# Binder design review: a dihydrodipicolinate synthase family protein

An arginine near the C-terminus of the target, a dihydrodipicolinate synthase family protein, offers a binder both a backbone to pair with and a long side chain to lean on. It sits in a loop just beyond a helical surface of mixed hydrophobic and charged residues.

Target: MSRNAIQWTGVFPAVSTQFKPDFSLDIDATHRVVKNLVNDGVSGLVVCGTVGENTSLSTSEKLQVIEAARDAAGGKVPVIAGIAEFTTEFARNTVREAQRVGVDGVMVMPALVYSAKSHETAAHFRAVATSTDLPVMVYNNPPIYKNDVTPDVLIALQDCENIVCFKDSSGDTRRFIDLRNAVGDRFVLFAGLDDVVVESIAVGAEGWVSGMSNAFPKEGETLFRLAKQKRFDEALALYRWFMPLLHLDARPDLVQCIKLCEELVGRGSAITRPPRLALQGDTLAEVKAIVAKALETRPVLPDVGL

Starting minibinder, 67 residues: MALTVAEWLASLTSPEAQDPDSPEGRSVTAQLKLLIEKYSEKVRKGKATDQTRRDLEAAQEQYARMQ

Computed backbone of the complex, before any changes:
């Protein structure tokens, strides 16, 4: 079996799930969001992740989103489904359902709520990975999910052949170096936190699961490719422009912020399902001002082959 | 480093960017609306440069065509 059945490189937006004003799933809008991202040249798609409001969706709704994303992508880029469940058995069941509808891979979070020890976290990922032939991305986001997937967890998983990728949103890019020292190139590394993406690429990230690339996909791919090509003067100029937007991915209200950015640039709706409520007051004004300033100062994008 | 509104609009090579009913045209329209709000505020506050005024005019002109 090929080690790289999916081309694990480039920018994979963490795709938003679109809702109607009554909070029902808007499959047609979700399909359009995906189609537009693919047309803009993104390298892959992660649906039903954090930005996709995974925990606000029923299993049936997650499968509808996966099917819409597969149809919109038309086989041009991989579609990865987020798996975020309270227990290992629920995660195994969701993975089997996602595989049945033909997703290309899964991005698995640690079990939700329970503060697992490292060996329990490793057992969770192993049990999920053994429930499927699909390639697995392990996703670490301690600020949001309150379970830290440290390098020793991944070291314990290196014999699990379909665990191929690690996405880190901890903000500590030194973890990539520690993992490389421990197990070499065993895992493909993905940046998961937008506002450290250039640093992550410099220390070995091969891809980026991006929140703000939902609103700025061409700028996201351009920044990624500049950094990968080691064109750091150009990368840092674009990064400085992008940074106020990229910081929105590092906030507790990141989903509302990212979806508001999508709405302000006409790519989607800002509607989120409760308990996530619409931004209002000073926070709404702040995000609008950040987007307006970004559009006012829109950079010329260097040629990166996009 | 920064594109003017005219330069940004000229960089949009797809015919769909000019079609107000296409997804790309709707995105252009939304962005123009936000820019118009920003530039109009600068004019009201006495903070507009000559370039701000040219960008506002270009944005208003294209926004009107998209209606």

The binder's N-terminal loop runs along target Thr297 to Val300, and its first helix meets the arginine, Arg298. Its second helix crosses target Val265 and the stretch from Lys288 to Glu296. All structures and binding outcomes here are computer predictions, not measurements. Each candidate is compared with the parent, the best design so far.

## 1. Trp8Asp

Trp8Asp ranks far worse than the parent, and the candidate cannot be placed reliably on the target. In the parent, this helix 1 tryptophan rests against target Arg298. Aspartate could attract an arginine, but its charge apparently cannot replace the broad indole surface.

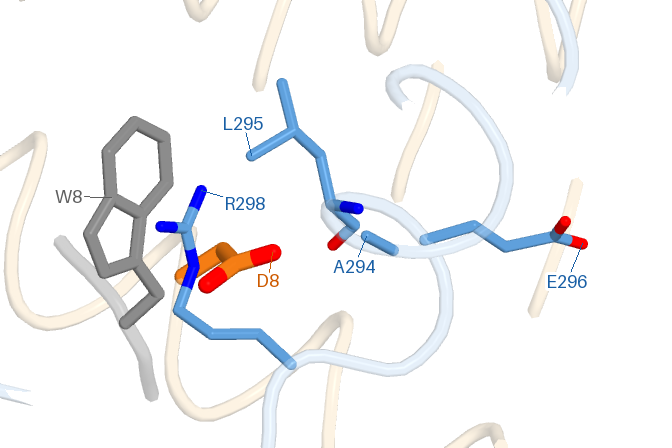
Trp8Asp is overlaid on the parent's pose near target Leu295 and Arg298, with the old side chain gray, the new one orange and target residues blue. In every panel, a dashed line is a polar contact in that particular model; a bond that most other predictions lack is treated as absent in the text.

## 2. Leu3Met

Leu3Met scores about level with the parent, so leucine stays. Both residues hydrogen-bond from the binder's loop, backbone to backbone, with target Arg298 and lie against Arg298, Pro299 and Val300. A flexible hydrophobic chain of similar size seems to do the same job.

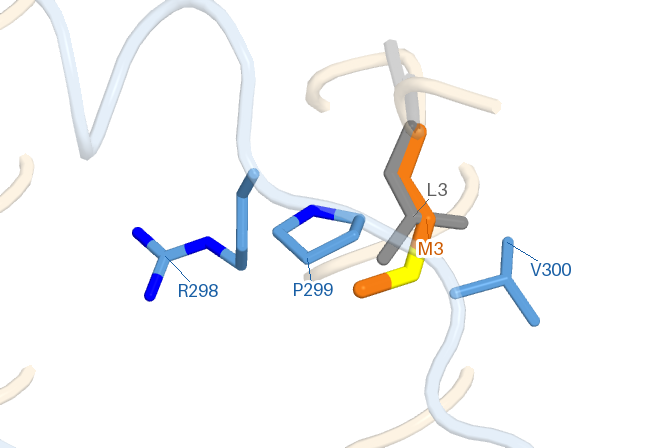
Leu3Met is shown beside target Arg298, Pro299 and Val300.

## 3. Ala30Lys

With Ala30Lys, the candidate scores far below the parent and has no dependable pose. The helix 2 alanine sits against target Val265, probably too closely to leave room for a long, charged side chain.

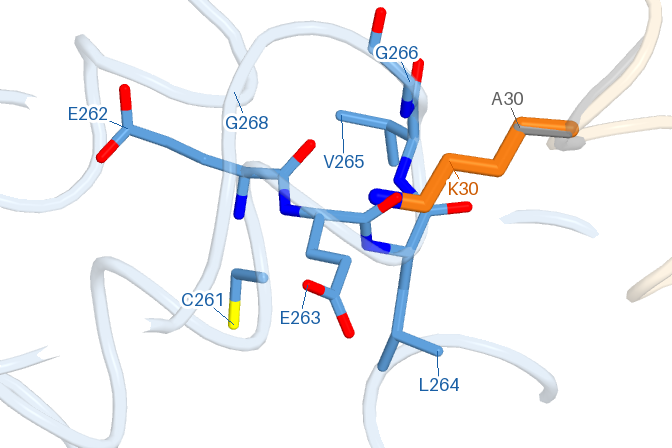
Ala30Lys is overlaid on the parent's pose near target Leu264, Val265 and Gly266.

## 4. Leu3Phe/Trp8Tyr/Lys42Arg

Leu3Phe/Trp8Tyr/Lys42Arg ranks far worse, with the binder's placement uncertain. In the parent, Leu3 and Trp8 both touch target Arg298, while Lys42 on helix 2 forms a salt bridge with target Glu296. Reshaping two neighbours of the arginine may spoil the fit, but no single change can be blamed.

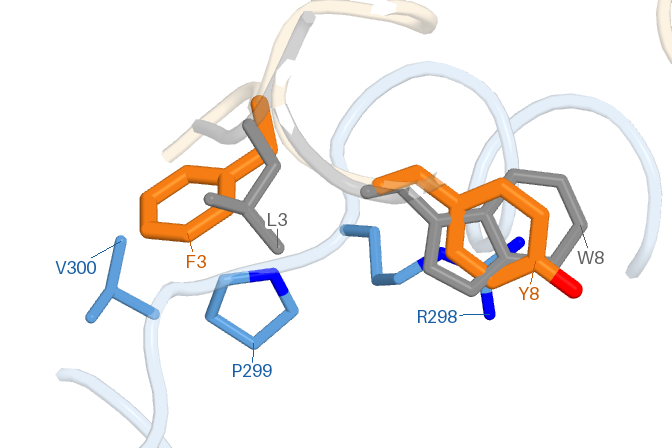
Leu3Phe and Trp8Tyr are overlaid on the parent's pose by target Arg298, Pro299 and Val300.

## 5. Gln31Tyr

Gln31Tyr scores far below the parent and yields no trustworthy complex. The glutamine reaches from helix 2 to target Val265 and Leu295 and hydrogen-bonds to Arg298. A rigid, bulky ring probably cannot fit that space and preserve the bond.

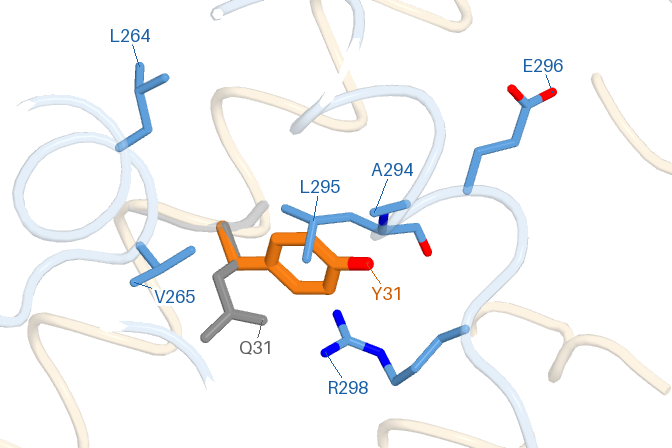
Gln31Tyr is overlaid on the parent's pose among target Val265, Leu295 and Arg298.

## 6. Glu37Leu

The Glu37Leu candidate ranks worse. The helix 2 glutamate forms a salt bridge with target Lys288, whereas leucine finds no lasting partner. Elsewhere, binder Met1 loses its backbone hydrogen bond to target Val300, and binder Pro23 comes against target Asn36. The missing charge pair is a likely cause of the drop.

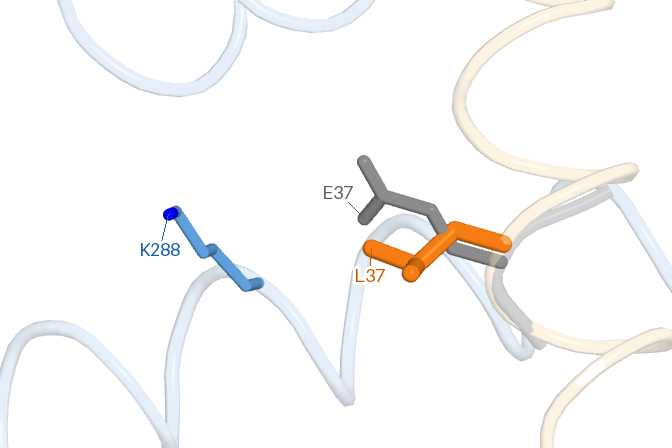
Glu37Leu is shown with target Lys288.

## 7. Ala2Pro/Pro15Asp/Ser27Arg

Together, Ala2Pro/Pro15Asp/Ser27Arg score far below the parent, leaving the pose in doubt. In the parent's loops, Ala2 touches target Thr297 and Pro15 makes no consistent contact. Ser27, on helix 2, hydrogen-bonds to the backbone of target Val265 and lies against Gly266. Arginine may crowd that close approach, or proline may constrain the loop, but the effects are not separated.

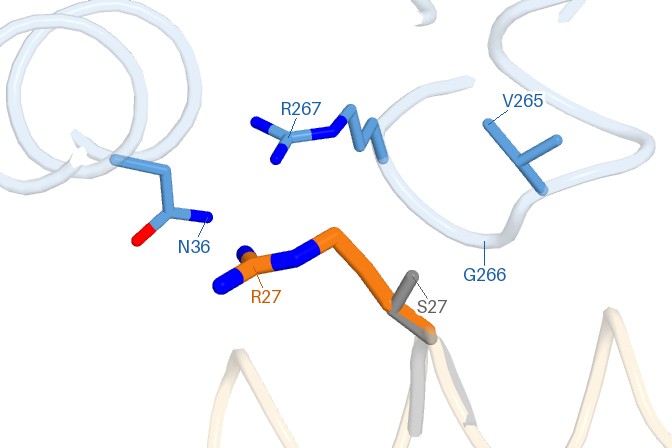
Ser27Arg is overlaid on the parent's pose near target Asn36, Val265 and Gly266.

## 8. Trp8Phe

Trp8Phe ranks far worse, and no reliable pose emerges. Phenylalanine keeps an aromatic ring where helix 1 meets target Arg298, so aromatic character alone seems insufficient. Taken with the aspartate result, this suggests a need for the indole's particular size and shape.

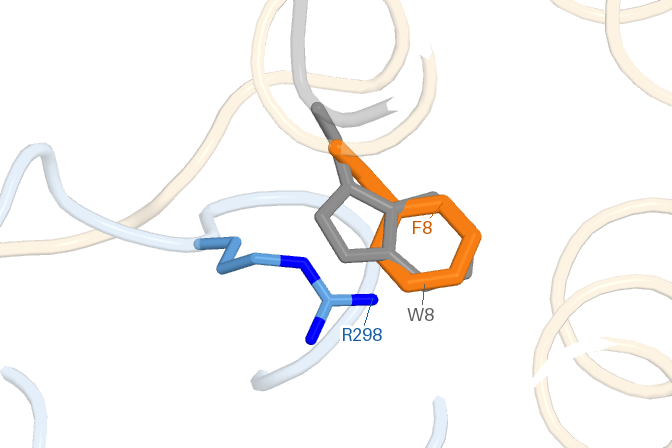
Trp8Phe is overlaid on the parent's pose beside target Arg298.

## 9. Glu37Gln

Glu37Gln scores far below the parent, with no well-defined complex. Glutamine keeps glutamate's shape but cannot form the salt bridge to target Lys288. Both neutral replacements therefore point to the charge, although the contacts do not explain why glutamine fares worse than leucine.

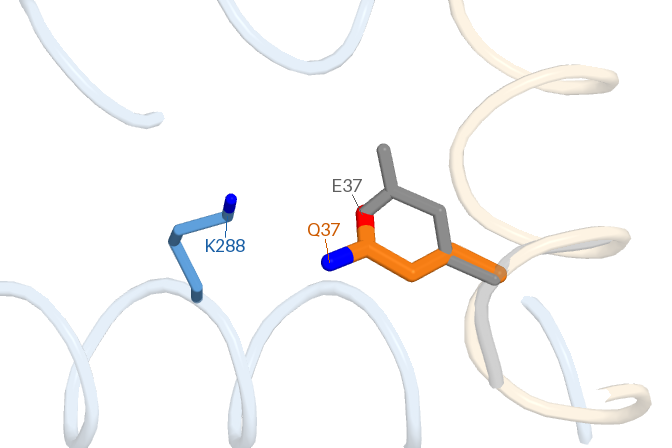
Glu37Gln is overlaid on the parent's pose next to target Lys288.

## 10. Leu35Ile/Lys38Met/Tyr39Phe

Leu35Ile/Lys38Met/Tyr39Phe ranks better and becomes the parent. All three changes lie on helix 2. Ile35 gives up leucine's contacts with target Leu295 and Glu296. Met38 loses lysine's salt bridge to target Glu296, keeps Ala292 and adds Ala289, while Phe39 rests on Glu296 as tyrosine does.

Elsewhere, binder Met1 and Pro23 gain packing against target Val300 and Asn36 respectively, while binder Leu3 leaves target Pro299 and binder Leu34 leaves target Leu295. Methionine may suit the two nonpolar alanines, but the gain belongs to the set.

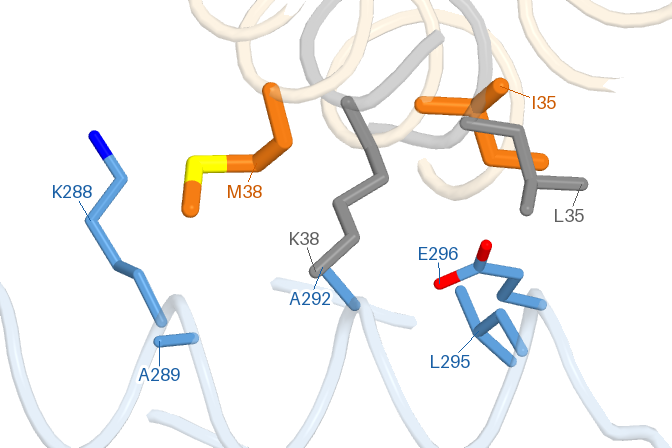
Lys38Met and Leu35Ile are shown near target Ala289, Ala292, Leu295 and Glu296.

## 11. Leu3Ala

Against the new parent, Leu3Ala ranks far worse. The loop's backbone hydrogen bond to target Arg298 survives, but neither position 3 nor binder Met1 now packs against target Val300. On helix 2, Leu34 trades target Leu264 for Leu295, and Met38 loses target Ala289. Backbone pairing apparently needs support from a side chain long enough to cover the valine.

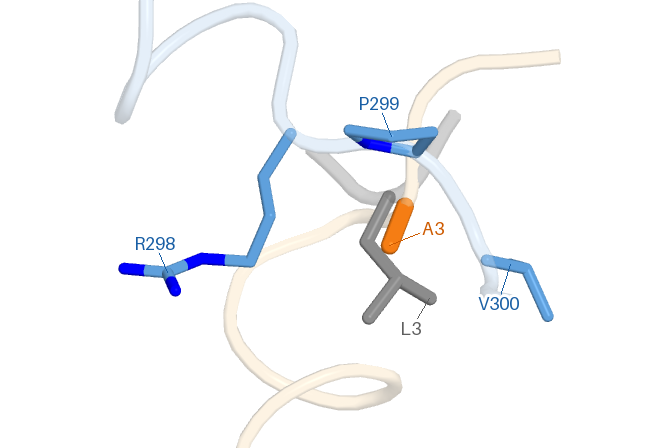
Leu3Ala is shown beside target Arg298, Pro299 and Val300.

## 12. Leu3Glu

Leu3Glu scores below the parent. Glutamate keeps the backbone bond and the contact with target Val300, and also lies along Arg298, but binder Met1 stops packing against Val300. Its methylene groups may partly stand in for leucine, which would explain a smaller loss than with alanine, while its charge probably suits the valine poorly.

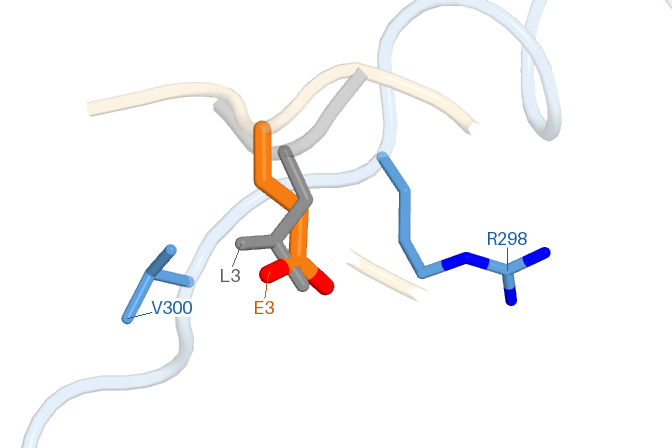
Leu3Glu is shown with target Arg298 and Val300.

## 13. Ala2Leu/Leu3Met/Met38Asn

The Ala2Leu/Leu3Met/Met38Asn candidate ranks worse. In the loop, Leu2 reaches target Pro299 as well as Thr297, and Met3 adds packing against target Arg298 to leucine's contacts. On helix 2, Asn38 keeps target Ala292 but loses Ala289. Binder Leu34 also leaves target Lys288, and binder Arg26 moves away from the like-charged target Arg32. Since Leu3Met alone is neutral in an earlier parent, suspicion falls on the other two changes, though neither is isolated.

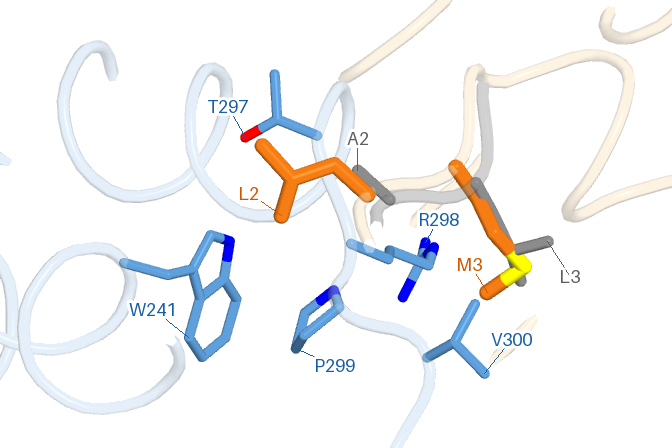
Leu3Met and Ala2Leu are shown along target Thr297 to Val300.

## 14. Met38His

Met38His scores above the parent and is carried forward. Histidine stays against target Ala292 and exchanges Ala289 for Glu296, which it both touches and hydrogen-bonds to. Binder Leu34 loses contact with target Lys288. The imidazole seems well matched to this boundary, offering a flat face to the alanine and a hydrogen-bond donor to the carboxylate.

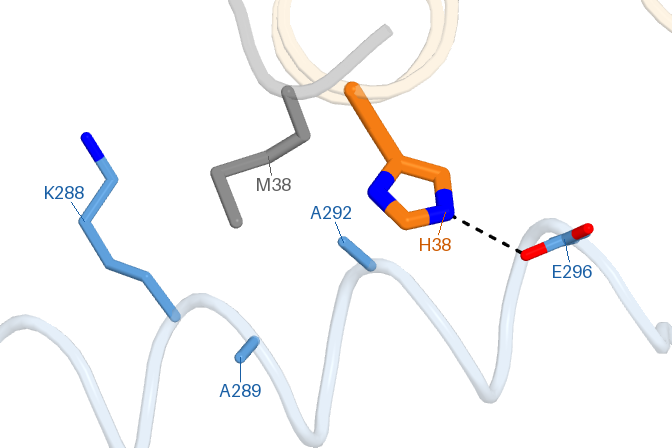
Met38His is shown near target Ala289, Ala292 and Glu296.

## 15. Pro23Asp

Pro23Asp ranks better and is kept. Proline, early in helix 2, only grazes target Asn36, whereas aspartate settles against it and forms a hydrogen bond. Binder Ser27 also gains contact with target Gly266. The new polar link probably secures this end of the helix.

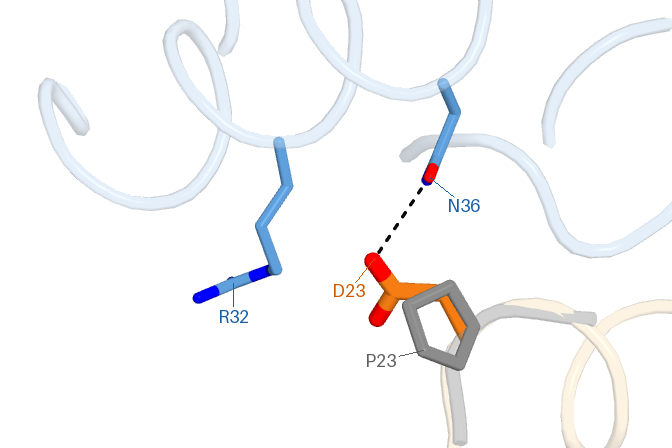
Pro23Asp is shown with target Arg32 and Asn36.

## 16. Leu3Ile/Leu34His/Phe39Leu

Leu3Ile/Leu34His/Phe39Leu scores far below the parent and cannot be positioned with confidence. The parent's Leu3 lines target Arg298 to Val300, its Leu34 sits among target Leu264, Val291 and Ala292, and its Phe39 covers target Glu296. Burying a polar histidine in that hydrophobic patch is a plausible cause, but altered branching at position 3 or the lost ring at 39 could also contribute.

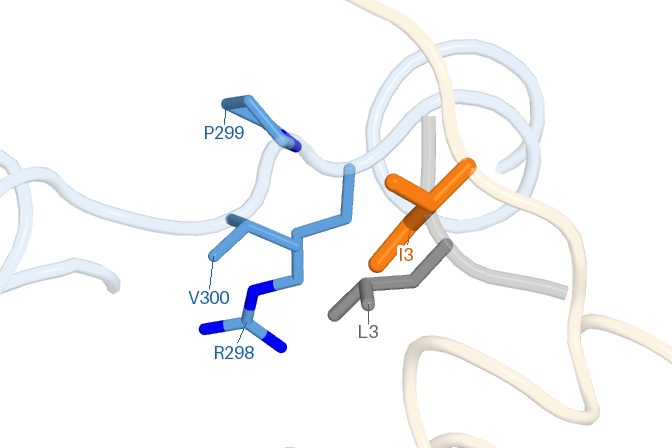
Leu3Ile is overlaid on the parent's pose beside target Arg298, Pro299 and Val300.

## The final design and what the target wants

The best design overall is candidate 15: MALTVAEWLASLTSPEAQDPDSDEGRSVTAQLKLIIEHFSEKVRKGKATDQTRRDLEAAQEQYARMQ

It carries Pro23Asp/Leu35Ile/Lys38His/Tyr39Phe, ranks far better than the starting design and has a confidently predicted interface.

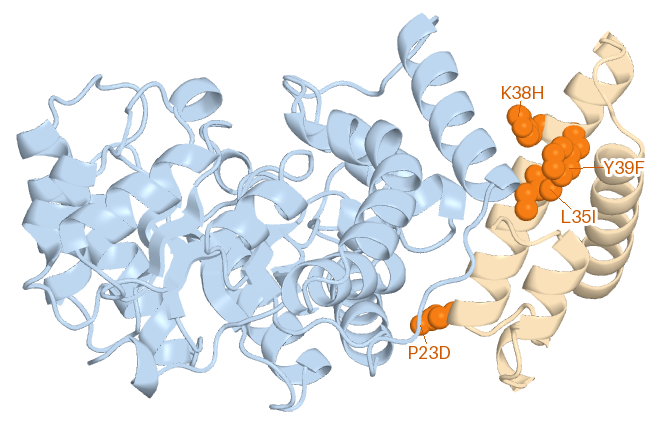
The whole final complex is shown with the target pale blue, the binder pale orange and side chains that differ from the start as orange spheres.

Around target Arg298, the predictions favor a binder loop whose positions 1 and 3 pair with the backbone of target Val300 and Arg298. They prefer leucine or methionine at binder position 3, tryptophan at 8 and a hydrogen-bonding glutamine at 31.

Along helix 2, they favor keeping the small Ser27 and Ala30 against target Val265 and Gly266, and the hydrophobic Leu34 on target Leu264, Val291 and Ala292. The evidence for positions 27 and 34 comes only from combined changes. The same holds for binder Ile35 and Phe39, which touch target Leu295 and Glu296 respectively in the final complex.

At the edges, the preferred partners are polar: aspartate at 23 for target Asn36, glutamate at 37 for target Lys288 and histidine at 38 for target Glu296. Binder Lys42 also pairs with Glu296, though it sits near the like-charged target Lys293, as binder Arg26 does near target Arg32.

The predictions argue against a tiny or acidic residue at binder position 3, a smaller substitute for the indole at 8, added bulk at 30 or 31, and loss of the negative charge at 37.